User: The target is the large ribosomal RNA subunit accumulation protein YceD, from unclassified Betaproteobacteria: MSQPGVIDGLQFARTGSEMRGTIGPAQLPRLAEMSCGVDEIAYAIKGGLNAEGKLCLRVQVSGTLQLVCQRCLGPIAHPVAVDVELELSDSLREIAQADDDVDRVLASPAMDAAQLVEDELILGLPLSPRHEGCESAVQGSGESSRPSPFGVLERLKKH

The starting minibinder is: SSEIYRMQKSIIDAALAKPDITDVQRASLLHLKYKLSPLYEGGNLRAILDPDSKEFSDEQKEEFLEMMEMAYNIANN

A model of the two together, with the target as the first chain:
């Protein structure tokens, strides 16, 4: 069984270690609470250094998730392909104060690999999944061509 | 900043505590909650909220803002 295990983050990165396998629904409880179904999910986590010489974990995830369309409530087979590099930091304060585009994760001697994979899946999923062109019950209310009730974001861009 | 994170988390938790939310609303609120923590812990929470940041697409920022406004409305009604 290729269940993900526990990683000592900094040591894993220093040694260039690699962990890979598959994850099933029992190892992804937050996705289950969000009503996401899990098909075959393959993962790889590799330790190393980034271009700046900082310790990092590269996380790759692939497979399919089953989402619920927010318009018709029917199923969506959503393919996932995550490939991210996470710089390890030992300080939440340093992460919060960073002013760059670097993805970071808090390092510990007992990082849960399944939780790390699940975090990346959650971050990559759309908050409001829907089929392209799918009709919703709201569209039947006669409000056609009306802009989103939350068009505030476009007005904020004008400032 | 940790103040923005704590405020947003509080709003989401208050919305989740409302007894009359639908199963779809609950799933959406949980998704938002579970996305918020790794955004903050990864140093990306300010970027998704900043209209001038290029780290996230406009669609991602709009979606996040729309979901936070939904949570706020549920929490206060």
């Amino acid at each position: 069984m290729s269940q993900p295990g526990v990683i000592d983050g900094l040591q894993f990165a220093r040694t260039g270690s690699e962990m890979r396998g598959t994850i099933g629904p029992a190892q992804l409880p937050r996705l289950a609470e969000m009503s996401c179904g899990v098909d075959e999910i393959a993962y790889a986590i590799k330790g190393g250094l980034n271009a700046e010489g900082k310790l990092c974990l590269r996380v790759q995830v692939s497979g399919t998730l089953q989402l619920v369309c927010q318009r018709c409530l029917g199923p969506i087979a959503h393919p996932v392909a995550v490939d991210v590099e996470l710089e390890l930091s030992d300080s939440l304060r340093e992460i919060a104060q960073a002013d760059d585009d670097v993805d970071r994760v808090l390092a510990s001697p007992a990082m849960d690999a399944a939780q790390l994979v699940e975090d990346e899946l959650i971050l990559g999923l759309p908050l409001s999944p829907r089929h392209e062109g799918c009709e919703s019950a709201v569209q039947g209310s006669g409000e056609s061509s009306r802009p989103s009730p939350f068009g505030v974001l476009e007005r904020l861009k004008k400032h | 900043s940790s103040e923005i994170y704590r405020m947003q988390k509080s709003i989401i938790d208050a919305a989740l505590a409302k007894p009359d939310i639908t199963d779809v609303q609950r799933a959406s609120l949980l998704h938002l909650k579970y996305k918020l923590s790794p955004l903050y812990e990864g140093g990306n929470l300010r970027a998704i909220l900043d209209p001038d940041s290029k780290e996230f697409s406009d669609e991602q920022k709009e979606e996040f803002l729309e979901m936070m406004e939904m949570a706020y409305n549920i929490a206060n009604n």

Where do they meet?

Advisor: Binder helix 2 lies against target M34, I122, L123, L125 and L127, a hydrophobic patch bordered by acidic residues. Binder helix 4 meets the target's P126 to S128 loop. All structures and binding effects here are computed predictions, plausible estimates rather than measurements.

User: Call the best design so far the incumbent. Binder L39 rests on target L123. Does L39->A improve binding?

Advisor: No, a large regression is predicted. A39 has no steady contact, and the pose shifts. Alanine is probably too short to cover target L123, so L39 stays.

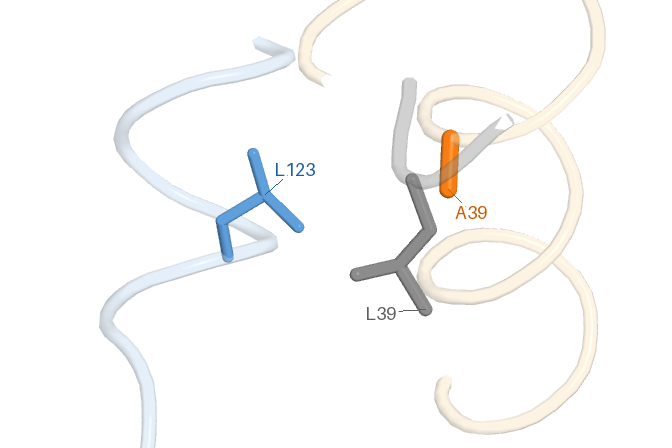
L39->A beside target L123, with the old side chain gray, the new one orange and target residues blue. In every panel, a dashed line is a polar contact in that particular model; the text goes by what most predictions agree on, which may be fewer bonds.

User: Binder Y34 touches target R30, M34 and I122 and hydrogen-bonds to E33. Binder E63 touches target P126 and bonds to the L127 and S128 backbone. Would Y34->D with E63->D strengthen the grip?

Advisor: No, the predicted grip is far weaker, and no reliable pose emerges. Replacing an aromatic ring with an acid near target E33 could be costly, but this step cannot separate the mutations. Neither is kept.

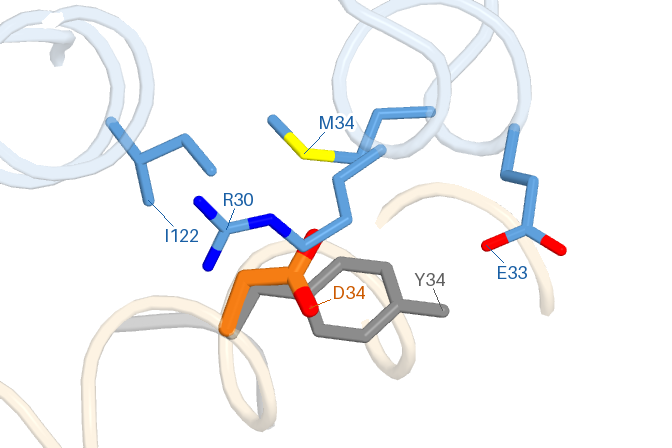
Y34->D laid onto the earlier pose, with target R30, E33, M34 and I122.

User: Binder H31 sits against target M34, L125 and L127 and hydrogen-bonds to the I122 backbone. Binder F64 touches target L127. Does H31->D with F64->Y tend to improve or spoil binding?

Advisor: It tends to spoil predicted binding, so the incumbent stands. The binder sits differently, and neither new residue holds a contact. Burying a charge in a hydrophobic patch may be the trouble, though the tyrosine could contribute.

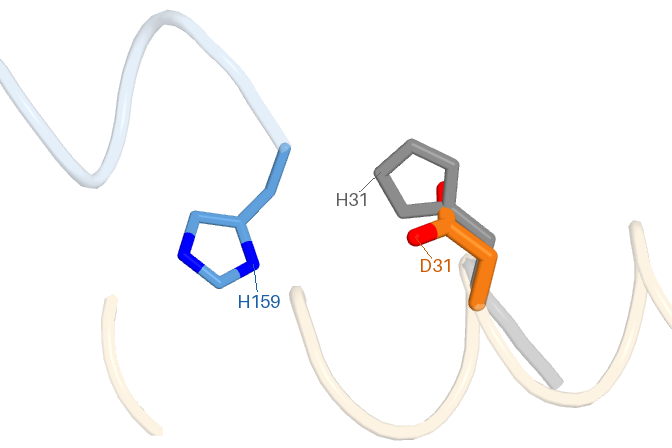
H31->D, with the old binder laid onto the new pose and target H159 drawn.

User: Characterise the effect of H31->Q alone, at that same site.

Advisor: Strongly unfavourable in the prediction, so H31 stays. Q31 still touches target M34, L125 and L127, but bonds to the backbone of P126 instead of I122, and the pose shifts. Histidine's rigid ring probably positions a hydrogen bond that flexible glutamine does not reproduce.

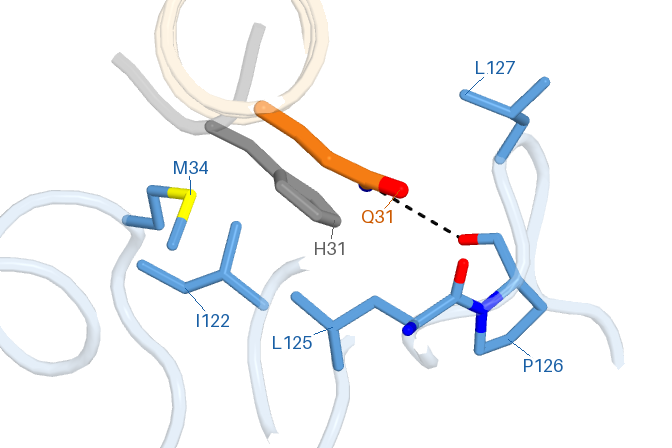
H31->Q among target M34, I122, L125, P126 and L127.

User: Binder G42 only grazes target I95 and R104. Does G42->R compromise binding relative to the incumbent?

Advisor: No, it is a predicted improvement and becomes the incumbent. R42 lies against target L86 and V105 and forms salt bridges with D103 and E120. Its long stem and broad charged tip seem to suit a site that is both hydrophobic and acidic.

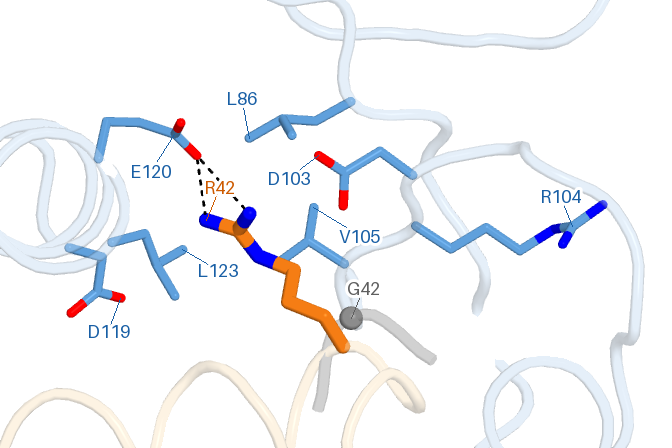
G42->R with target L86, D103, V105 and E120.

User: Given those contacts of binder R42, is R42->E an improvement?

Advisor: No, a large computed regression, and R42 stays. E42 finds no steady partner, and the pose shifts. Target D103 and E120 presumably repel the reversed charge.

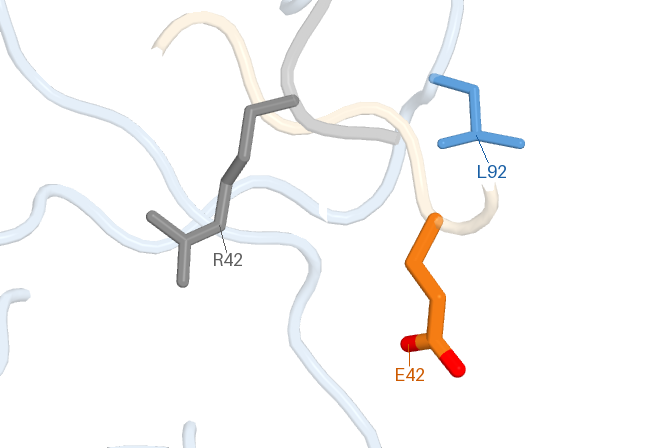
R42->E, with the old binder laid onto the new pose and target L92 drawn.

User: Binder L65, in helix 4, has no stable target contact. Would L65->F strengthen the grip?

Advisor: No, predicted binding stays roughly where it was. F65 makes no lasting contact either, so the larger ring apparently adds nothing. L65 stays.

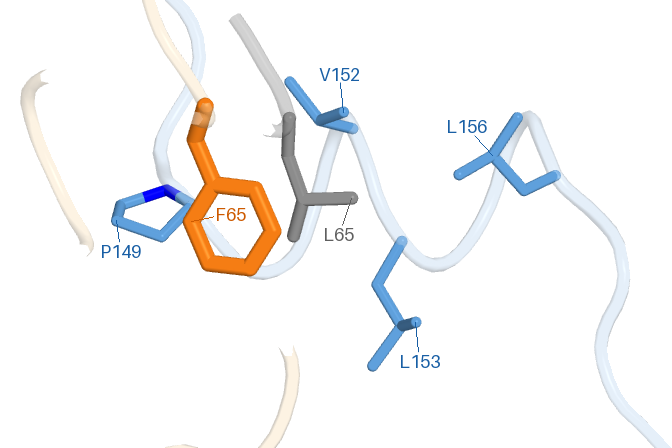
L65->F with target P149, V152, L153 and L156.

User: Binder K35 touches target L123 and L127 and hydrogen-bonds to the L123 and L125 backbone. Binder loop residue P51 has no steady partner. Does K35->A with P51->Y improve or spoil binding?

Advisor: It is predicted to spoil it, and both are dropped. A35 merely brushes target I122 and L123, Y51 reaches target K157, and binder R42 loses its bridge to target D103. Losing lysine's backbone bonds is a plausible cause, though this step does not isolate it.

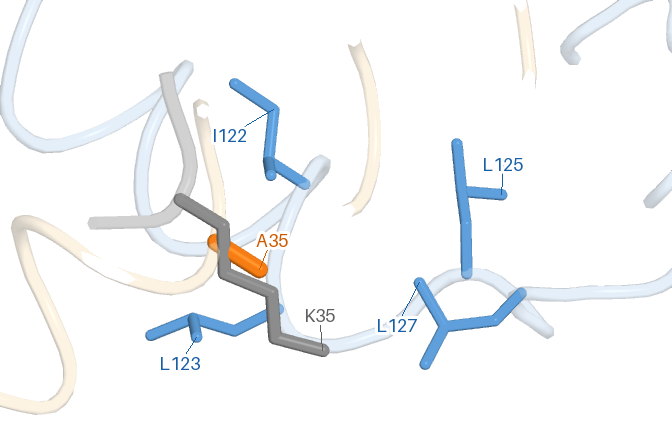
K35->A with target I122, L123, L125 and L127.

User: Characterise R42->Y, which replaces the binder's bridge to target D103 and E120.

Advisor: Unfavourable: modelled binding suffers, so R42 remains. Y42 contacts target L86, V105 and L123 and hydrogen-bonds to D119. A neutral ring can occupy the site but apparently cannot make up for the salt bridges.

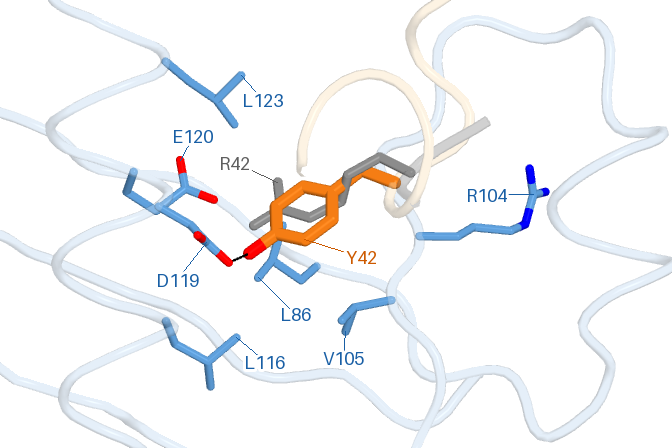
R42->Y with target L86, V105, D119, E120 and L123.

User: Binder E63 holds the target's P126 to S128 loop, while binder E66 has no steady contact. Does E63->Q with E66->M compromise binding?

Advisor: No, it matches the incumbent in the prediction and is not adopted. Q63 keeps the bond to the target's L127 backbone and touches S128, while M66 stays unengaged. The charge at binder position 63 seems dispensable.

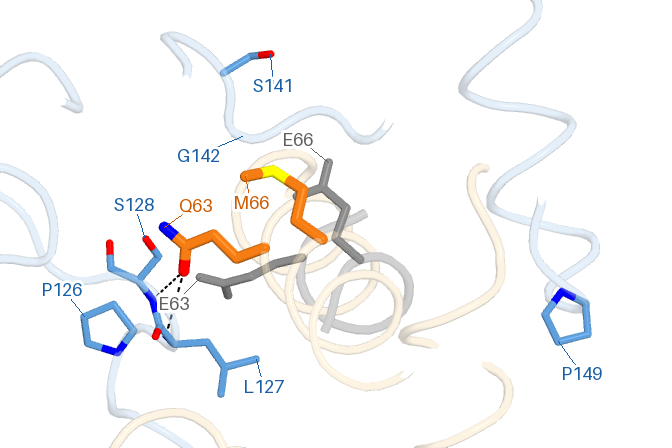
E63->Q and E66->M with target P126, L127, S128 and P149.

User: Binder L39 rests on target L123, and binder E69 has no firm contact in the incumbent. Is L39->M with E69->Q an improvement?

Advisor: No, predicted binding is neither better nor worse, and the incumbent stands. M39 still covers target L123, and Q69 skims target V152. Unlike alanine, methionine is probably long enough to stand in for leucine.

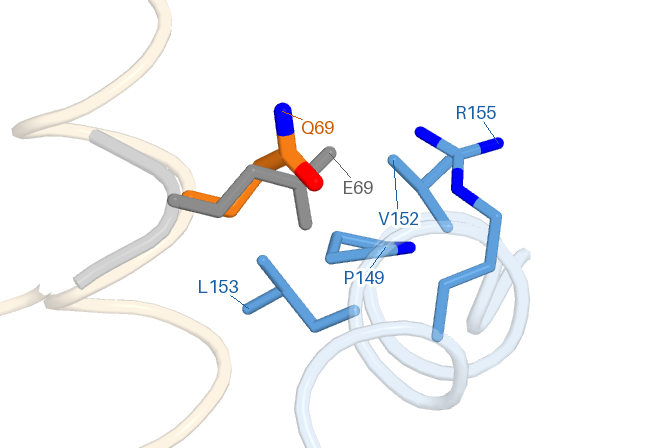
E69->Q with target P149, V152, L153 and R155.

User: Binder E62 has no steady partner, while its neighbour E63 bonds to the target's L127 and S128 backbone. Would E62->K with E63->D strengthen the grip?

Advisor: No, the computed grip is about the same, and neither is kept. K62 stays unengaged, and D63 touches target L127 without the backbone bonds. Since E63->D is tolerated here, Y34->D probably caused most of the earlier large loss.

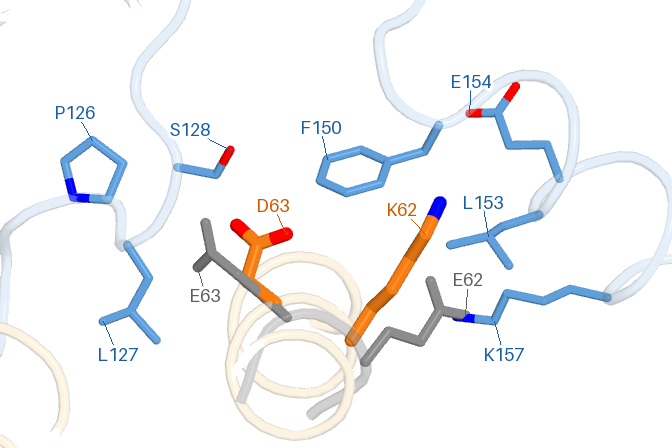
E63->D and E62->K with target P126, L127, S128, F150 and E154.

User: Binder R42 spans target L86, V105, D103 and E120, and binder G43, in the adjoining loop, grazes target I95. Does R42->K with G43->Q tend to improve or spoil binding?

Advisor: It spoils predicted binding badly, and both are dropped. K42 bridges to target E120 and touches L123, but loses D103, L86 and V105. Q43 meets target I95 and A96. Lysine may lack arginine's reach, or the loop may need glycine's flexibility, or both.

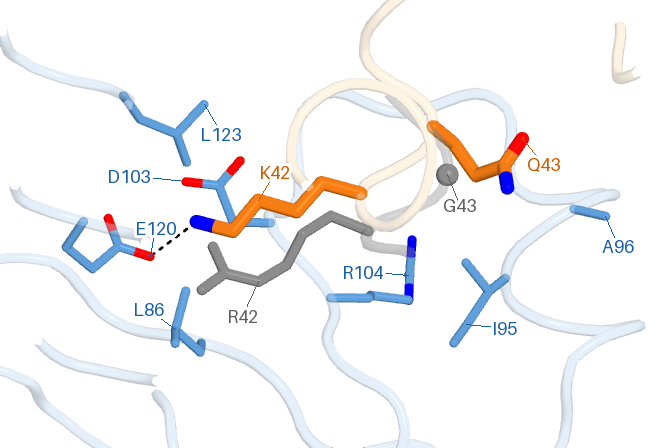
R42->K and G43->Q with target I95, A96, D103, E120 and L123.

User: Characterise R42->P with E69->A, replacing the binder's bridging arginine and an unengaged glutamate.

Advisor: Very unfavourable: predicted binding falls sharply, so the incumbent stands. Neither new residue holds a contact, and the pose shifts. Proline removes the salt bridges and may distort the end of helix 2, making it the likelier cause.

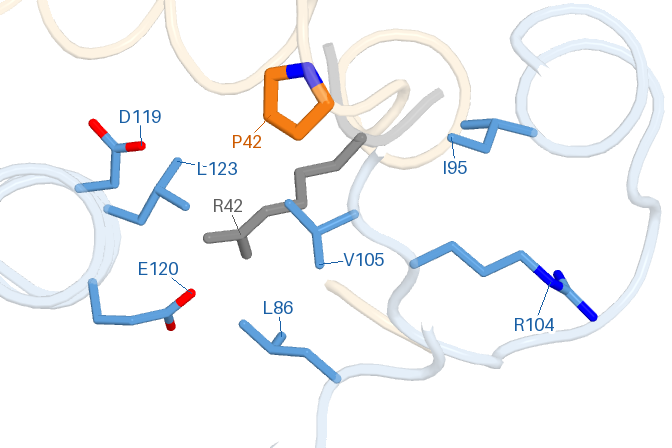
R42->P with target L86, V105, D119 and E120.

User: Binder E66 and E69, in helix 4, both lack steady contacts. Does E66->I with E69->L compromise binding?

Advisor: No, it is predicted to match the incumbent, which stays. Neither residue settles onto the target, so the added hydrophobic surface probably goes unused.

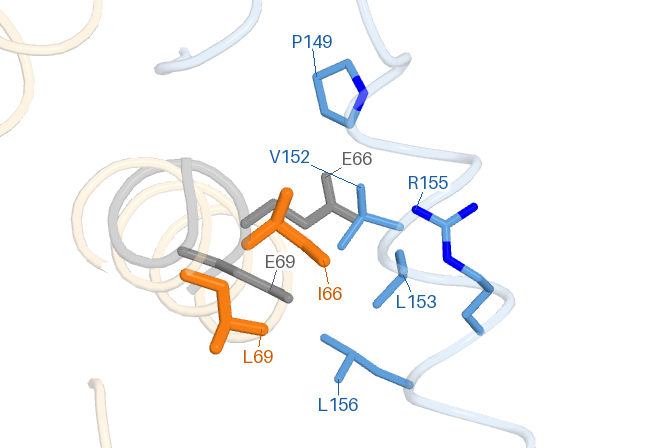
E66->I and E69->L with target P149, V152, L153 and L156.

User: Binder N44, in helix 3, just brushes target D103. Does N44->L represent an improvement?

Advisor: Yes, a predicted improvement, and it joins R42 in the incumbent. L44 rests against target D103, although binder K35 loses its bond to the target's L125 backbone. Leucine might shield the neighbouring salt bridge from water, but the contacts alone do not explain the gain.

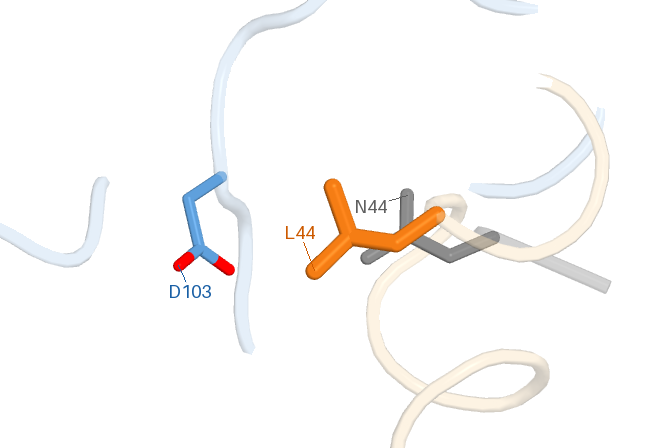
N44->L beside target D103.

User: Binder P38 touches target D119 and L123, and binder loop residue E55 sits near the like-charged target D103. Would P38->I with E55->A strengthen the grip?

Advisor: Yes, it strengthens modelled binding, and both enter the incumbent. I38 keeps those contacts and adds target I122, while A55 meets target D101. Binder L65 and Y72 gain target P149 and L156, respectively, though binder F64 leaves target L127. Isoleucine may improve packing and regularise helix 2, and alanine may relieve repulsion, but their shares are unknown.

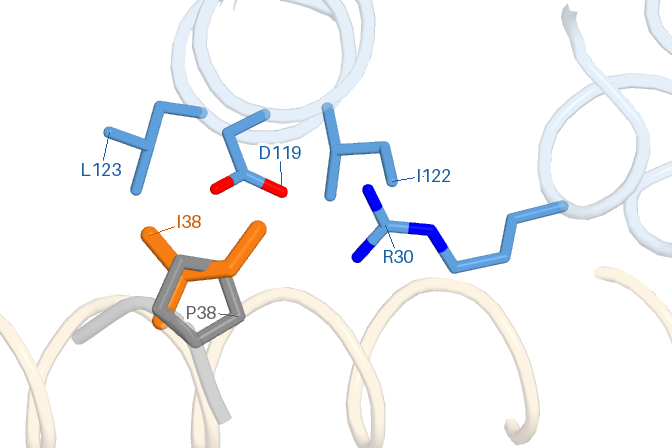
P38->I with target R30, D119, I122 and L123.

User: Binder E41 skims target I95 and R104, and binder A55 touches target D101. Does E41->D with A55->V improve or spoil binding?

Advisor: It seems to do neither in the prediction, so neither is kept. Both positions retain their contacts, suggesting some tolerance, although binder L65 and Y72 lose the ones just gained.

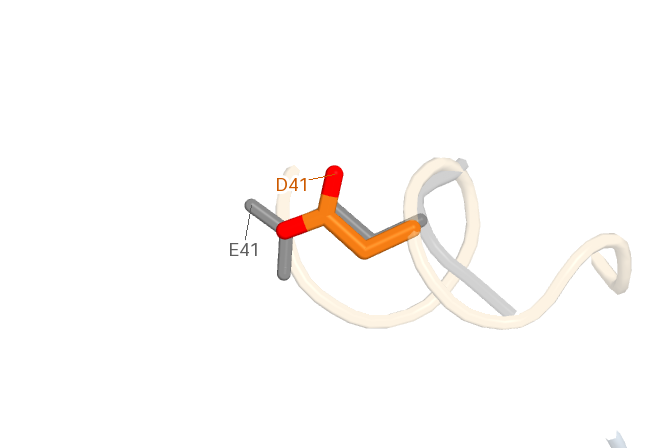
E41->D, with no target residue close enough to be drawn.

User: Which design is best overall?

Advisor: The one carrying P38->I, G42->R, N44->L and E55->A: SSEIYRMQKSIIDAALAKPDITDVQRASLLHLKYKLSILYERGLLRAILDPDSKAFSDEQKEEFLEMMEMAYNIANN

It is predicted to bind far better than the start, and its interface is modelled with confidence.

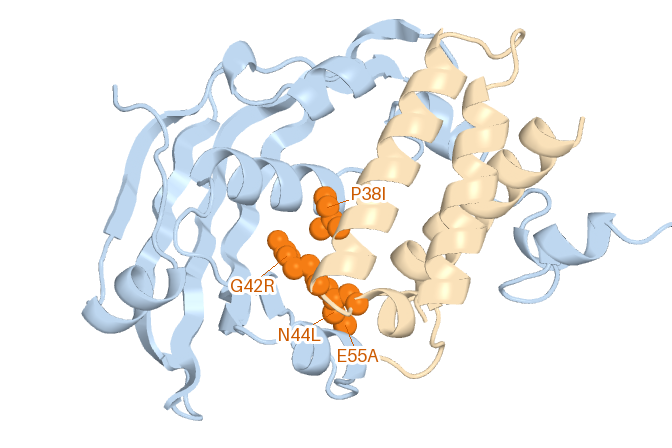
The final complex, with the target pale blue, the binder pale orange and side chains that differ from the start as orange spheres.

User: What does this target want from a binder?

Advisor: The predictions favour a helix 2 that covers the hydrophobic patch and bonds to its exposed backbone. On the binder, that means H31 for the target's I122 backbone, probably aromatic Y34 for target E33 and M34, probably K35 for the L123 backbone, and leucine or methionine at 39 over target L123. Binder position 42 does best with arginine, which combines packing with salt bridges to target D103 and E120. Leucine helps at binder position 44, as does I38 paired with a small, uncharged residue at 55.

The predictions disfavour an acid at binder position 42, and probably at 31 and 34, along with glutamine at 31 or alanine at 39. Helix 4 is more forgiving: most variants at binder positions 62, 63, 65, 66 and 69 leave expected binding unchanged, and simply adding hydrophobic bulk there brings no predicted gain.